Shaping a minibinder for a peptidyl-prolyl cis-trans isomerase

The binder covers a surface of this peptidyl-prolyl cis-trans isomerase formed by a helix, the turn after it and a glycine-rich loop.

The target's sequence is MYFKTTKGNFVLRLFGKEAPLHTINMVTLAKTGFYNGLIFHRVVPGFVVQGGDPRGDGWGTGGIVLPDELNTVQYKEGIVGMPLAGKDTGGCQFFITLSPQPRLDYKYTVFGEVNQGMSVIEKLEIGDSIIKTIVIE

The 83-residue starting binder is MLIIETTISAPFKDGEIKKPTLRFTITGKRAKIEAFENGKQIGKPKEVEISDELKEEVIKLMKLAKSLSPKVTVKIKEVEDEQ

A model of the two together, with the target as the first chain:
């Protein structure tokens, strides 16, 4: 999945086997342009960047909630995870780790990884936006 | 015109009821995507080209989300175009 952003482009590979519902959700939303114009509302240096909130402040969701799909993939640099407000509360948001985060292992659904453009992700600042998403099957 | 809405109708963890809603309005090959909380639009609407196959994928996703969570309500409504 290609992301065109205000700081450049990056590519995510989604884990359809480990997290099929999270993968289908993100792919379908991306294909509809749901992420277009949404911002990275949370950037924590050395920890994560987080986006995909239609509200833009970390409190929004898209009217869909998914059950957790916890798996054994560990949080190293460039792993895509689902932010939660409690068990089984994942929605349209996502975060990407900026470094290994073993404290997150097995607690938040991992559903993808950065395939290309980790240097772009490292440059993201709060208010940077997703210009367009492109799904490659 | 096809209108698909999904709403989370249960209280959030903090006890606040926001009823976040995602609405897809599909006319021909165009879709408008809108987000709401308690009936109030949040963010800017988005417009995108949508194929018949993608329309079916959206419907499948919404029905699947409804089947997996009692918190999710889904309305699917077909409205004839006005002349």
């Amino acid at each position: 999945m290609y992301f065109k952003t205000t700081k450049g482009n990056f590519v995510l590979r989604l884990f359809g086997k480990e997290a099929p519902l999270h993968t289908i959700n993100m792919v379908t939303l991306a294909k509809t342009g749901f992420y277009n114009g949404l911002i990275f509302h949370r950037v924590v240096p050395g920890f994560v960047v987080q986006g995909g909130d239609p509200r833009g402040d970390g409190w929004g969701t898209g009217g869909i909630v998914l059950p957790d799909e916890l798996n054994t993939v560990q949080y190293k640099e460039g792993i895509v995870g689902m932010p939660l407000a409690g068990k089984d509360t994942g929605g349209c948001q996502f975060f990407i780790t900026l470094s290994p985060q073993p404290r997150l292992d097995y607690k938040y659904t991992v559903f993808g990884e950065v395939n290309q453009g980790m240097s772009v992700i490292e440059k993201l600042e709060i208010g940077d936006s997703i210009i367009k998403t492109i799904v490659i099957e | 015109m096809l209108i698909i809405e999904t709403t989370i109708s249960a209280p959030f963890k903090d006890g606040e009821i926001k009823k976040p809603t995602l609405r897809f309005t599909i006319t021909g090959k165009r879709a408008k995507i809108e987000a709401f909380e308690n009936g109030k639009q949040i963010g800017k609407p988005k417009e995108v080209e949508i194929s018949d196959e993608l329309k079916e994928e959206v419907i499948k996703l919404m029905k699947l989300a409804k089947s997996l969570s009692p918190k999710v309500t889904v309305k699917i409504k077909e409205v004839e175009d006005e002349q």

All structures and outcomes here are computed predictions rather than measurements. Each round mutates the reference, meaning the best binder so far, and is compared with it. Residues belong to the binder unless assigned to the target.

What do p.Lys13Ser, in the first strand, and p.Ser69Val, in a loop, do together? They are predicted to destabilize the complex severely. In the reference, Lys13 rests against target Ala85 and Ser69 grazes target Val65. The variant cannot be placed reliably, so the cause is unclear.

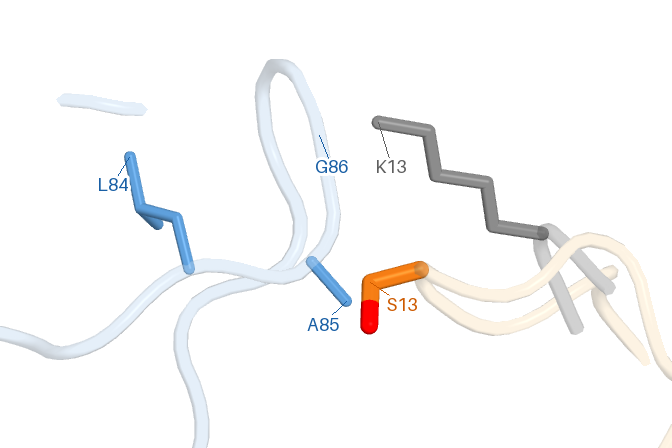
The p.Lys13Ser variant is overlaid on the earlier pose, with the old side chain gray, the new one orange and target Leu84, Ala85 and Gly86 blue. The close-ups each come from a single predicted structure, whose polar contacts are dashed; the text goes by what most predictions agree on, which may be fewer bonds.

How does p.Ala35Asn fare in the third strand? Predicted affinity decreases sharply. Ala35 sits against target Pro54, and with the larger, polar asparagine there is no trustworthy arrangement of the complex to inspect.

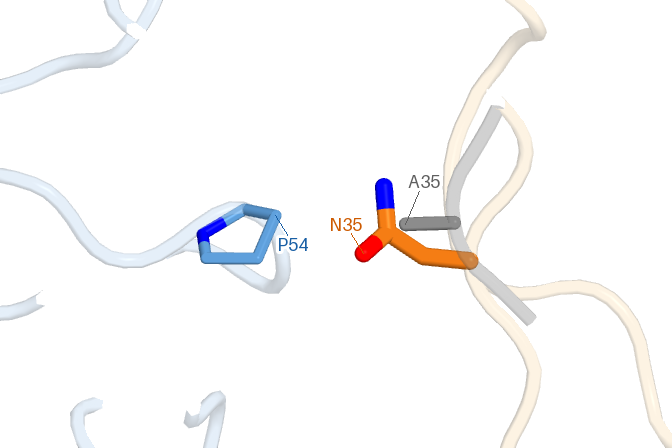
The p.Ala35Asn site is shown beside target Pro54.

What about p.Pro20Trp and p.Ile33Gln, in the second and third strands? The result is a far poorer predicted binder. Pro20 originally meets target Thr61, and Ile33 meets target Thr32. Added bulk or lost hydrophobic contact could be responsible, but the variant's placement is too uncertain to tell.

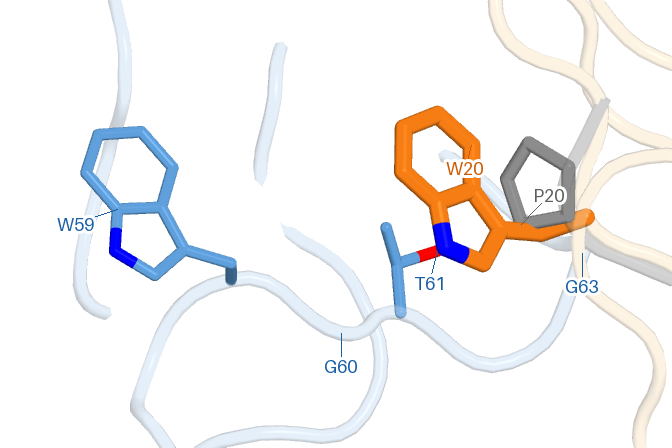
Overlaid on the earlier pose, p.Pro20Trp appears with target Trp59, Gly60 and Thr61.

What follows from p.Phe12Leu and p.Leu22Tyr, in the first two strands? The predicted effect is strongly negative. Phe12 lies against target Thr61, and Leu22 against target Phe34 and Gly62. Resizing these side chains may spoil the fit, though again no dependable structure emerges.

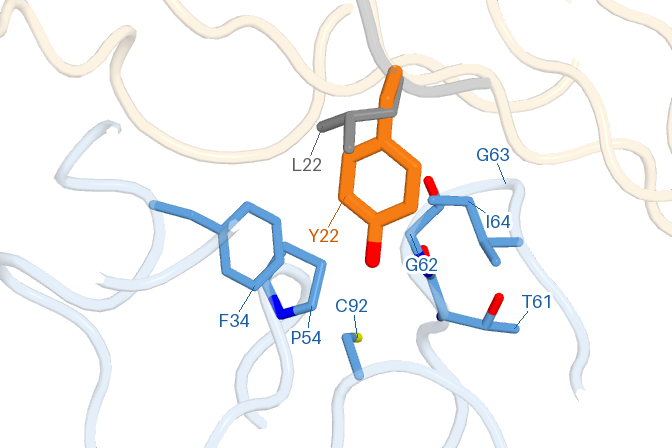
On the earlier pose, p.Leu22Tyr is drawn among target Phe34, Gly62 and Ile64.

What if p.Ile8Val, in the first strand, accompanies p.Ala35Asn? Predicted affinity increases greatly, and this becomes the reference. Val8 keeps isoleucine's contacts with target Gly63 and Ile64 and adds target Val65, while Asn35 stays against target Pro54. Lys46 gains a hydrogen bond to the backbone of target Phe34, although Pro20 and Met62 lose packing. Since Asn35 alone is unfavorable, the shorter side chain at position 8 makes the difference in this pairing, perhaps by letting the sheet settle differently.

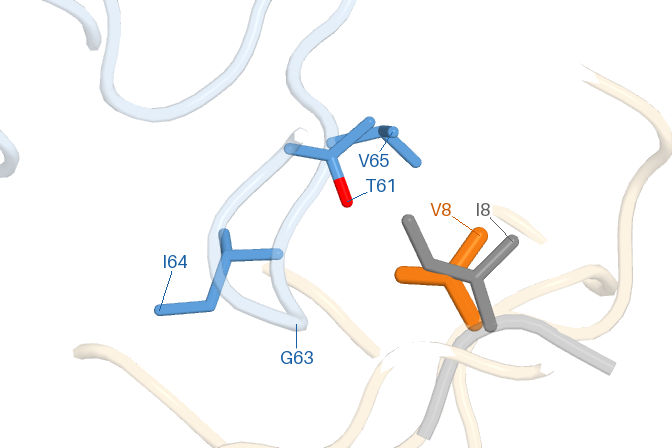
Target Gly63, Ile64 and Val65 are drawn around p.Ile8Val.

How does the binder respond to p.Ile33Ala with p.Lys46Thr, in the fourth strand? The pair is predicted to destabilize the complex greatly. Ala33 loses isoleucine's contact with target Thr32. Thr46 still touches target Asn36, but its packing and backbone hydrogen bond shift from target Phe34 to target Gly33. Reach may matter at either position.

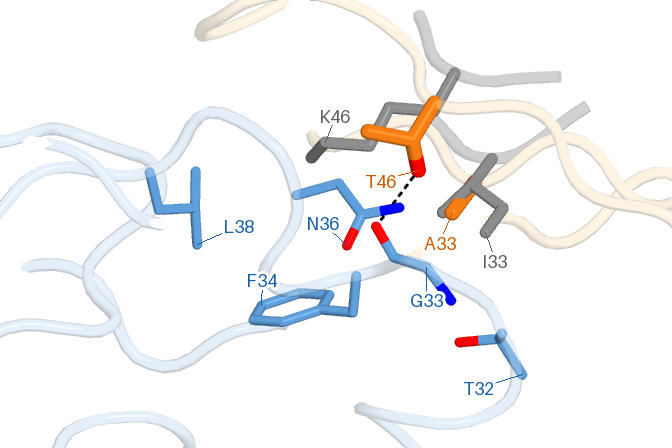
Both p.Lys46Thr and p.Ile33Ala appear with target Thr32, Gly33, Phe34 and Asn36.

What does p.Pro20Glu do? It gives a better predicted binder and is carried forward. Where proline only skims the loop, glutamate lies against target Gly60 and Thr61 and hydrogen-bonds to the latter's backbone and side chain. Asn35 also gains a bond to the backbone of target Gly62. Glycine-rich loops leave their backbone accessible, which probably suits a flexible hydrogen-bond acceptor.

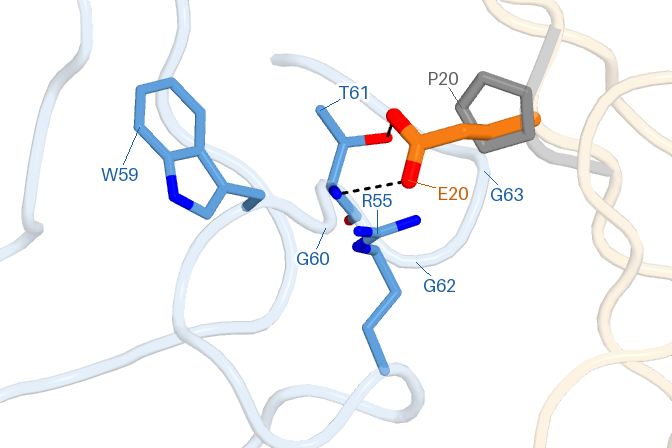
Here p.Pro20Glu is seen with target Gly60, Thr61 and Gly62.

And p.Glu20Thr at the same position? Predicted affinity decreases, so glutamate stays. Threonine bonds to the side chain of target Thr61 but gives up the backbone bond and the packing, and Asn35 loses its bond to target Gly62. Threonine may simply be too short.

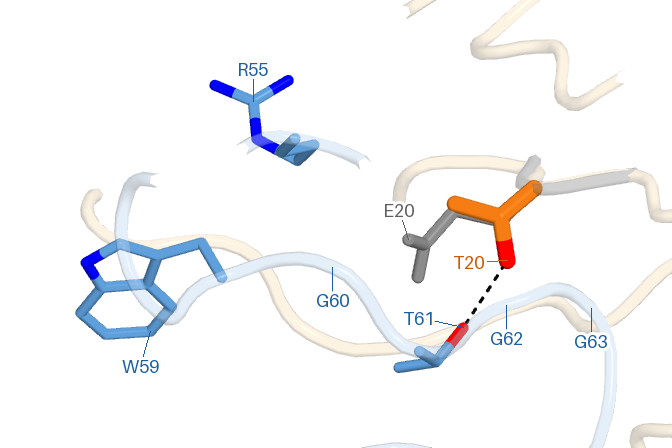
The view shows p.Glu20Thr by target Gly60, Thr61 and Gly62.

What comes of p.Val8Ala with p.Glu57Phe, in the binder's helix? The predicted effect is negative. Ala8 touches the same target residues as valine, whereas Phe57 trades a salt bridge with target Lys31 for a glancing contact with target Thr28. The lost charge pair is a plausible cause, though neither mutation is tested alone.

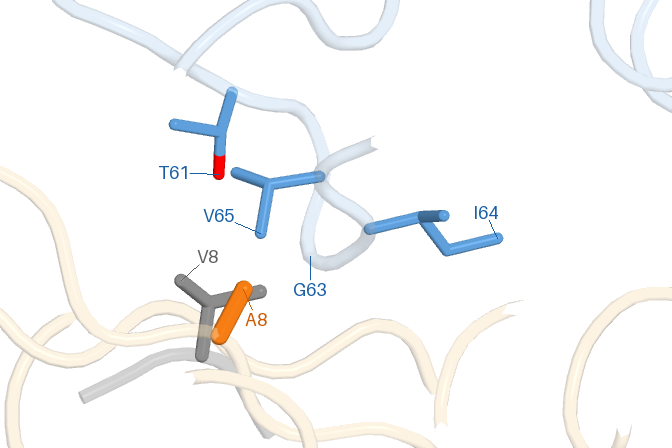
Target Gly63, Ile64 and Val65 frame p.Val8Ala.

How does p.Glu20Gln compare with the reference? Predicted affinity is essentially unchanged, and Glu20 remains. Glutamine packs less but preserves the bonds to target Thr61 and also bonds to the backbone of target Trp59. Taken with threonine, this suggests that length and backbone bonding matter more here than charge.

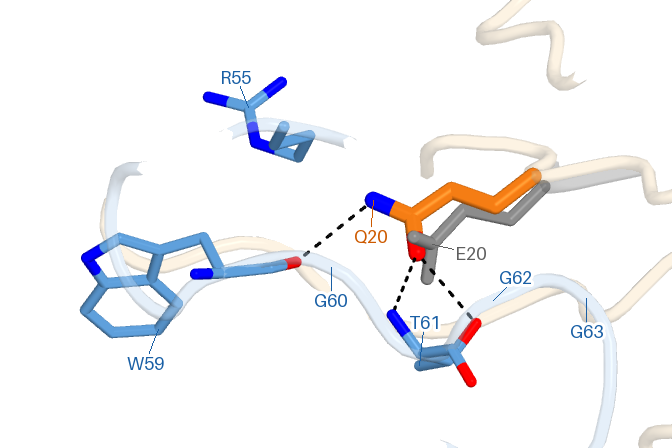
The p.Glu20Gln site appears with target Trp59, Gly60 and Thr61.

What happens with p.Val8Asn and p.Lys46Ile? They make a poorer predicted binder. Asn8 gains a hydrogen bond to target Thr61 but leaves target Ile64. Ile46 touches target Gly33 and Phe34, yet its hydrocarbon side chain cannot reproduce lysine's bond to the target backbone. Either loss could contribute.

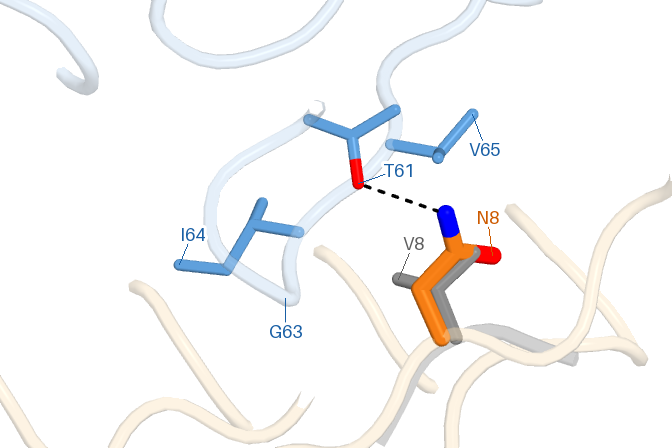
Shown around p.Val8Asn are target Thr61, Gly63, Ile64 and Val65.

What if p.Glu20Thr comes with p.Phe24Gly, in the second strand? Predicted affinity decreases steeply. Thr20 again misses the backbone of target Thr61, Gly24 has no ring to lay on target Thr32, and Ile33 loses its hold on target Thr32 and Phe34. The drop exceeds that of Thr20 alone, suggesting that Phe24 supports this whole patch.

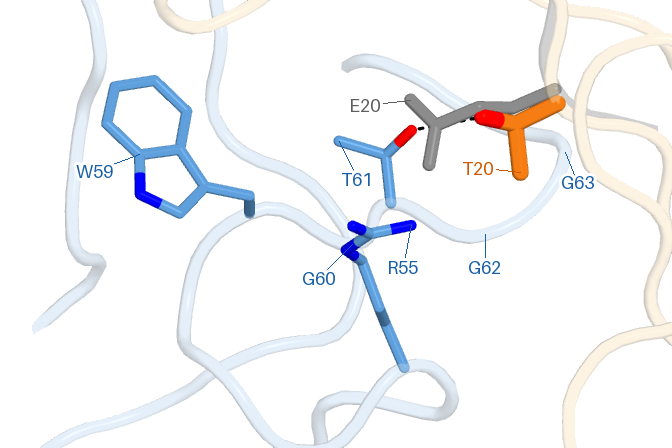
This close-up places p.Glu20Thr beside target Gly60, Thr61 and Gly62.

Where do p.Val48Thr, in the fourth strand, and p.Leu54Gln, in the helix, lead? The predicted effect is about neutral, and neither is kept. Thr48 replaces valine's packing against target Thr32 with a bond to its backbone. Gln54 only brushes target Lys31, where leucine covers target Lys31 and Thr32. A gain and a loss may cancel, or both may be minor.

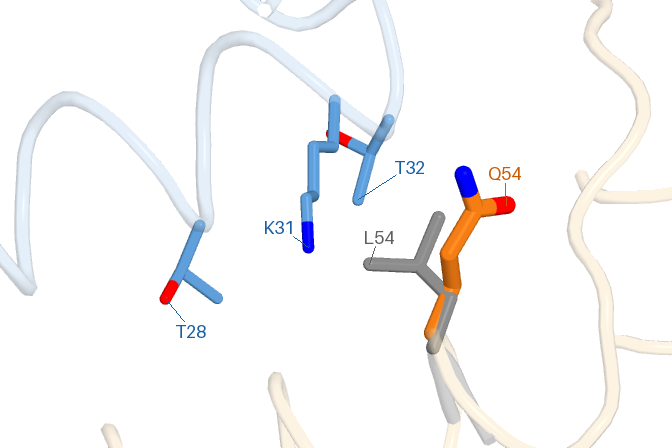
Target Thr28, Lys31 and Thr32 accompany p.Leu54Gln.

What about p.Val48Asn with p.Ser69Asn? The pair is predicted to stabilize the complex, and both enter the reference. Asn48 retains valine's contact with target Thr32 while bonding to its backbone, and Asn69, like serine, hardly reaches target Val65. Glu20 takes over from Asn35 in bonding to target Gly62. The contacts point toward position 48, but its contribution is not isolated.

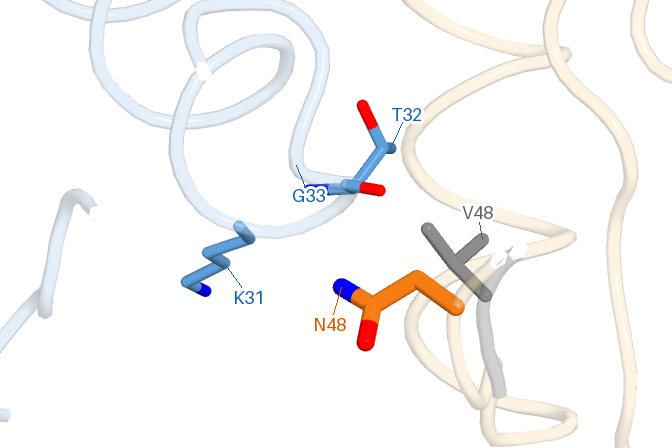
Here p.Val48Asn is drawn with target Lys31, Thr32 and Gly33.

How do p.Leu22Phe and p.Glu57Asn fare? This is a much poorer predicted binder. Phe22 keeps leucine's contact with target Phe34 but not with target Ile64, which Leu61 also releases. Neutral Asn57 cannot form the salt bridge to target Lys31. Disturbed packing and the missing charge may both count.

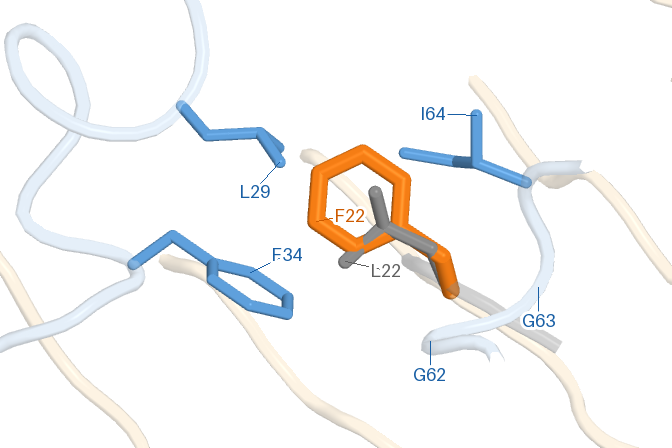
The p.Leu22Phe site is pictured with target Leu29, Phe34 and Ile64.

What is the effect of p.Lys13Trp with p.Phe24Gln? Predicted affinity decreases greatly. Tryptophan rests on target Trp59, as lysine does in the reference, but Gln24 scarcely meets target Thr32. Thr6 also loses its bond to target Gly63, and Phe12 leaves target Arg55 and Trp59. This fits a role for the Phe24 ring, although Trp13 could itself unsettle the first strand.

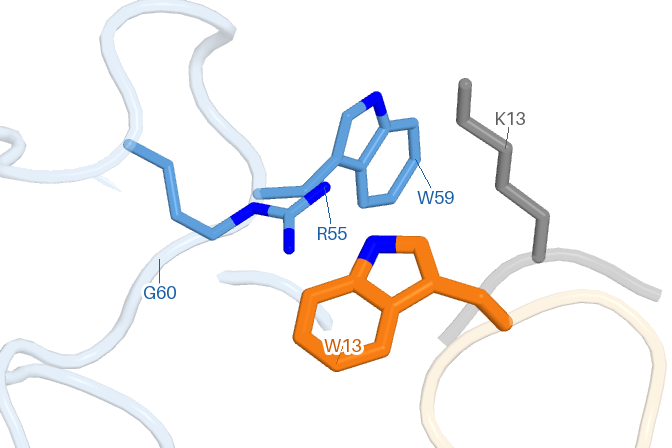
Target Arg55, Trp59 and Gly60 are shown near p.Lys13Trp.

What do p.Val8Tyr and p.Ala31Val, in the first and third strands, bring? Predicted affinity holds roughly steady, and the reference stands. Tyr8 adds contact with target Thr61, and Val31 just reaches target Thr32, where alanine has no stable contact. Losses between Phe12, Lys13 and Glu20 and the target loop may offset these additions.

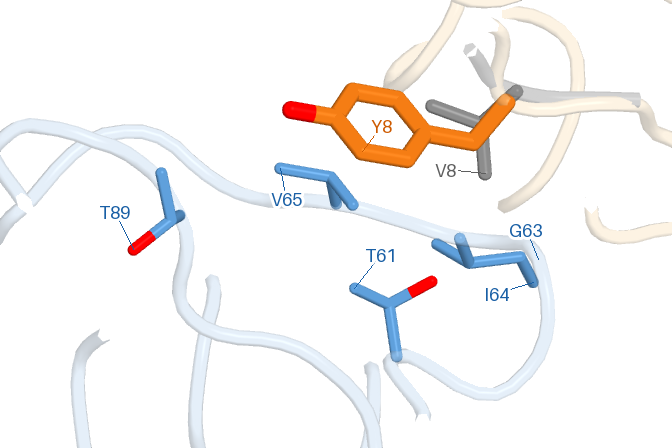
The view shows p.Val8Tyr with target Thr61, Gly63 and Val65.

The best design overall carries p.Ile8Val, p.Pro20Glu, p.Ala35Asn, p.Val48Asn and p.Ser69Asn. It is a far better predicted binder than the start, with a confidently modelled interface.

Its sequence is MLIIETTVSAPFKDGEIKKETLRFTITGKRAKIENFENGKQIGKPKENEISDELKEEVIKLMKLAKSLNPKVTVKIKEVEDEQ

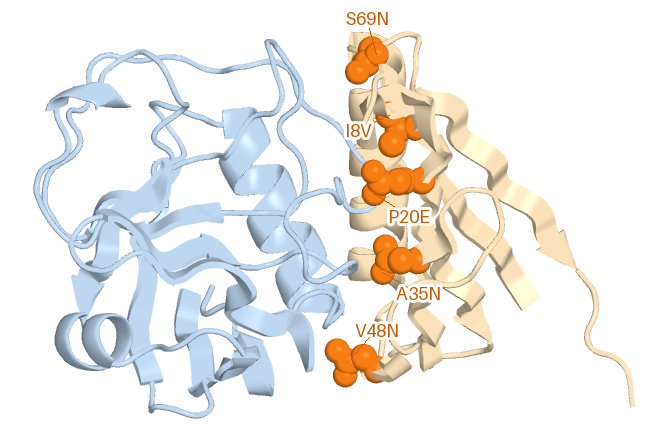
The whole final complex shows the target in pale blue, the binder in pale orange and the side chains that differ from the start as orange spheres.

Along the target's glycine-rich loop, the predictions favor a long polar side chain at position 20, glutamate or glutamine, that bonds to the backbone and side chain of target Thr61. Valine suits position 8, where tyrosine also appears tolerable. Asn35 is favored in company with Val8 but not with Ile8.

Over the target's helix and turn, they favor hydrophobic Phe24 and Ile33 on target Thr32, Leu22 between target Phe34 and Ile64, and hydrogen-bond donors, Lys46 and Asn48, that reach the target backbone. Acidic Glu57 pairs with target Lys31. Most of these preferences rest on paired mutations and so remain tentative. With that caution, the predictions argue against shortening Glu20, Ile33 or Lys46, removing the ring at position 24, putting an aromatic residue at position 22, and giving up the charge at position 57.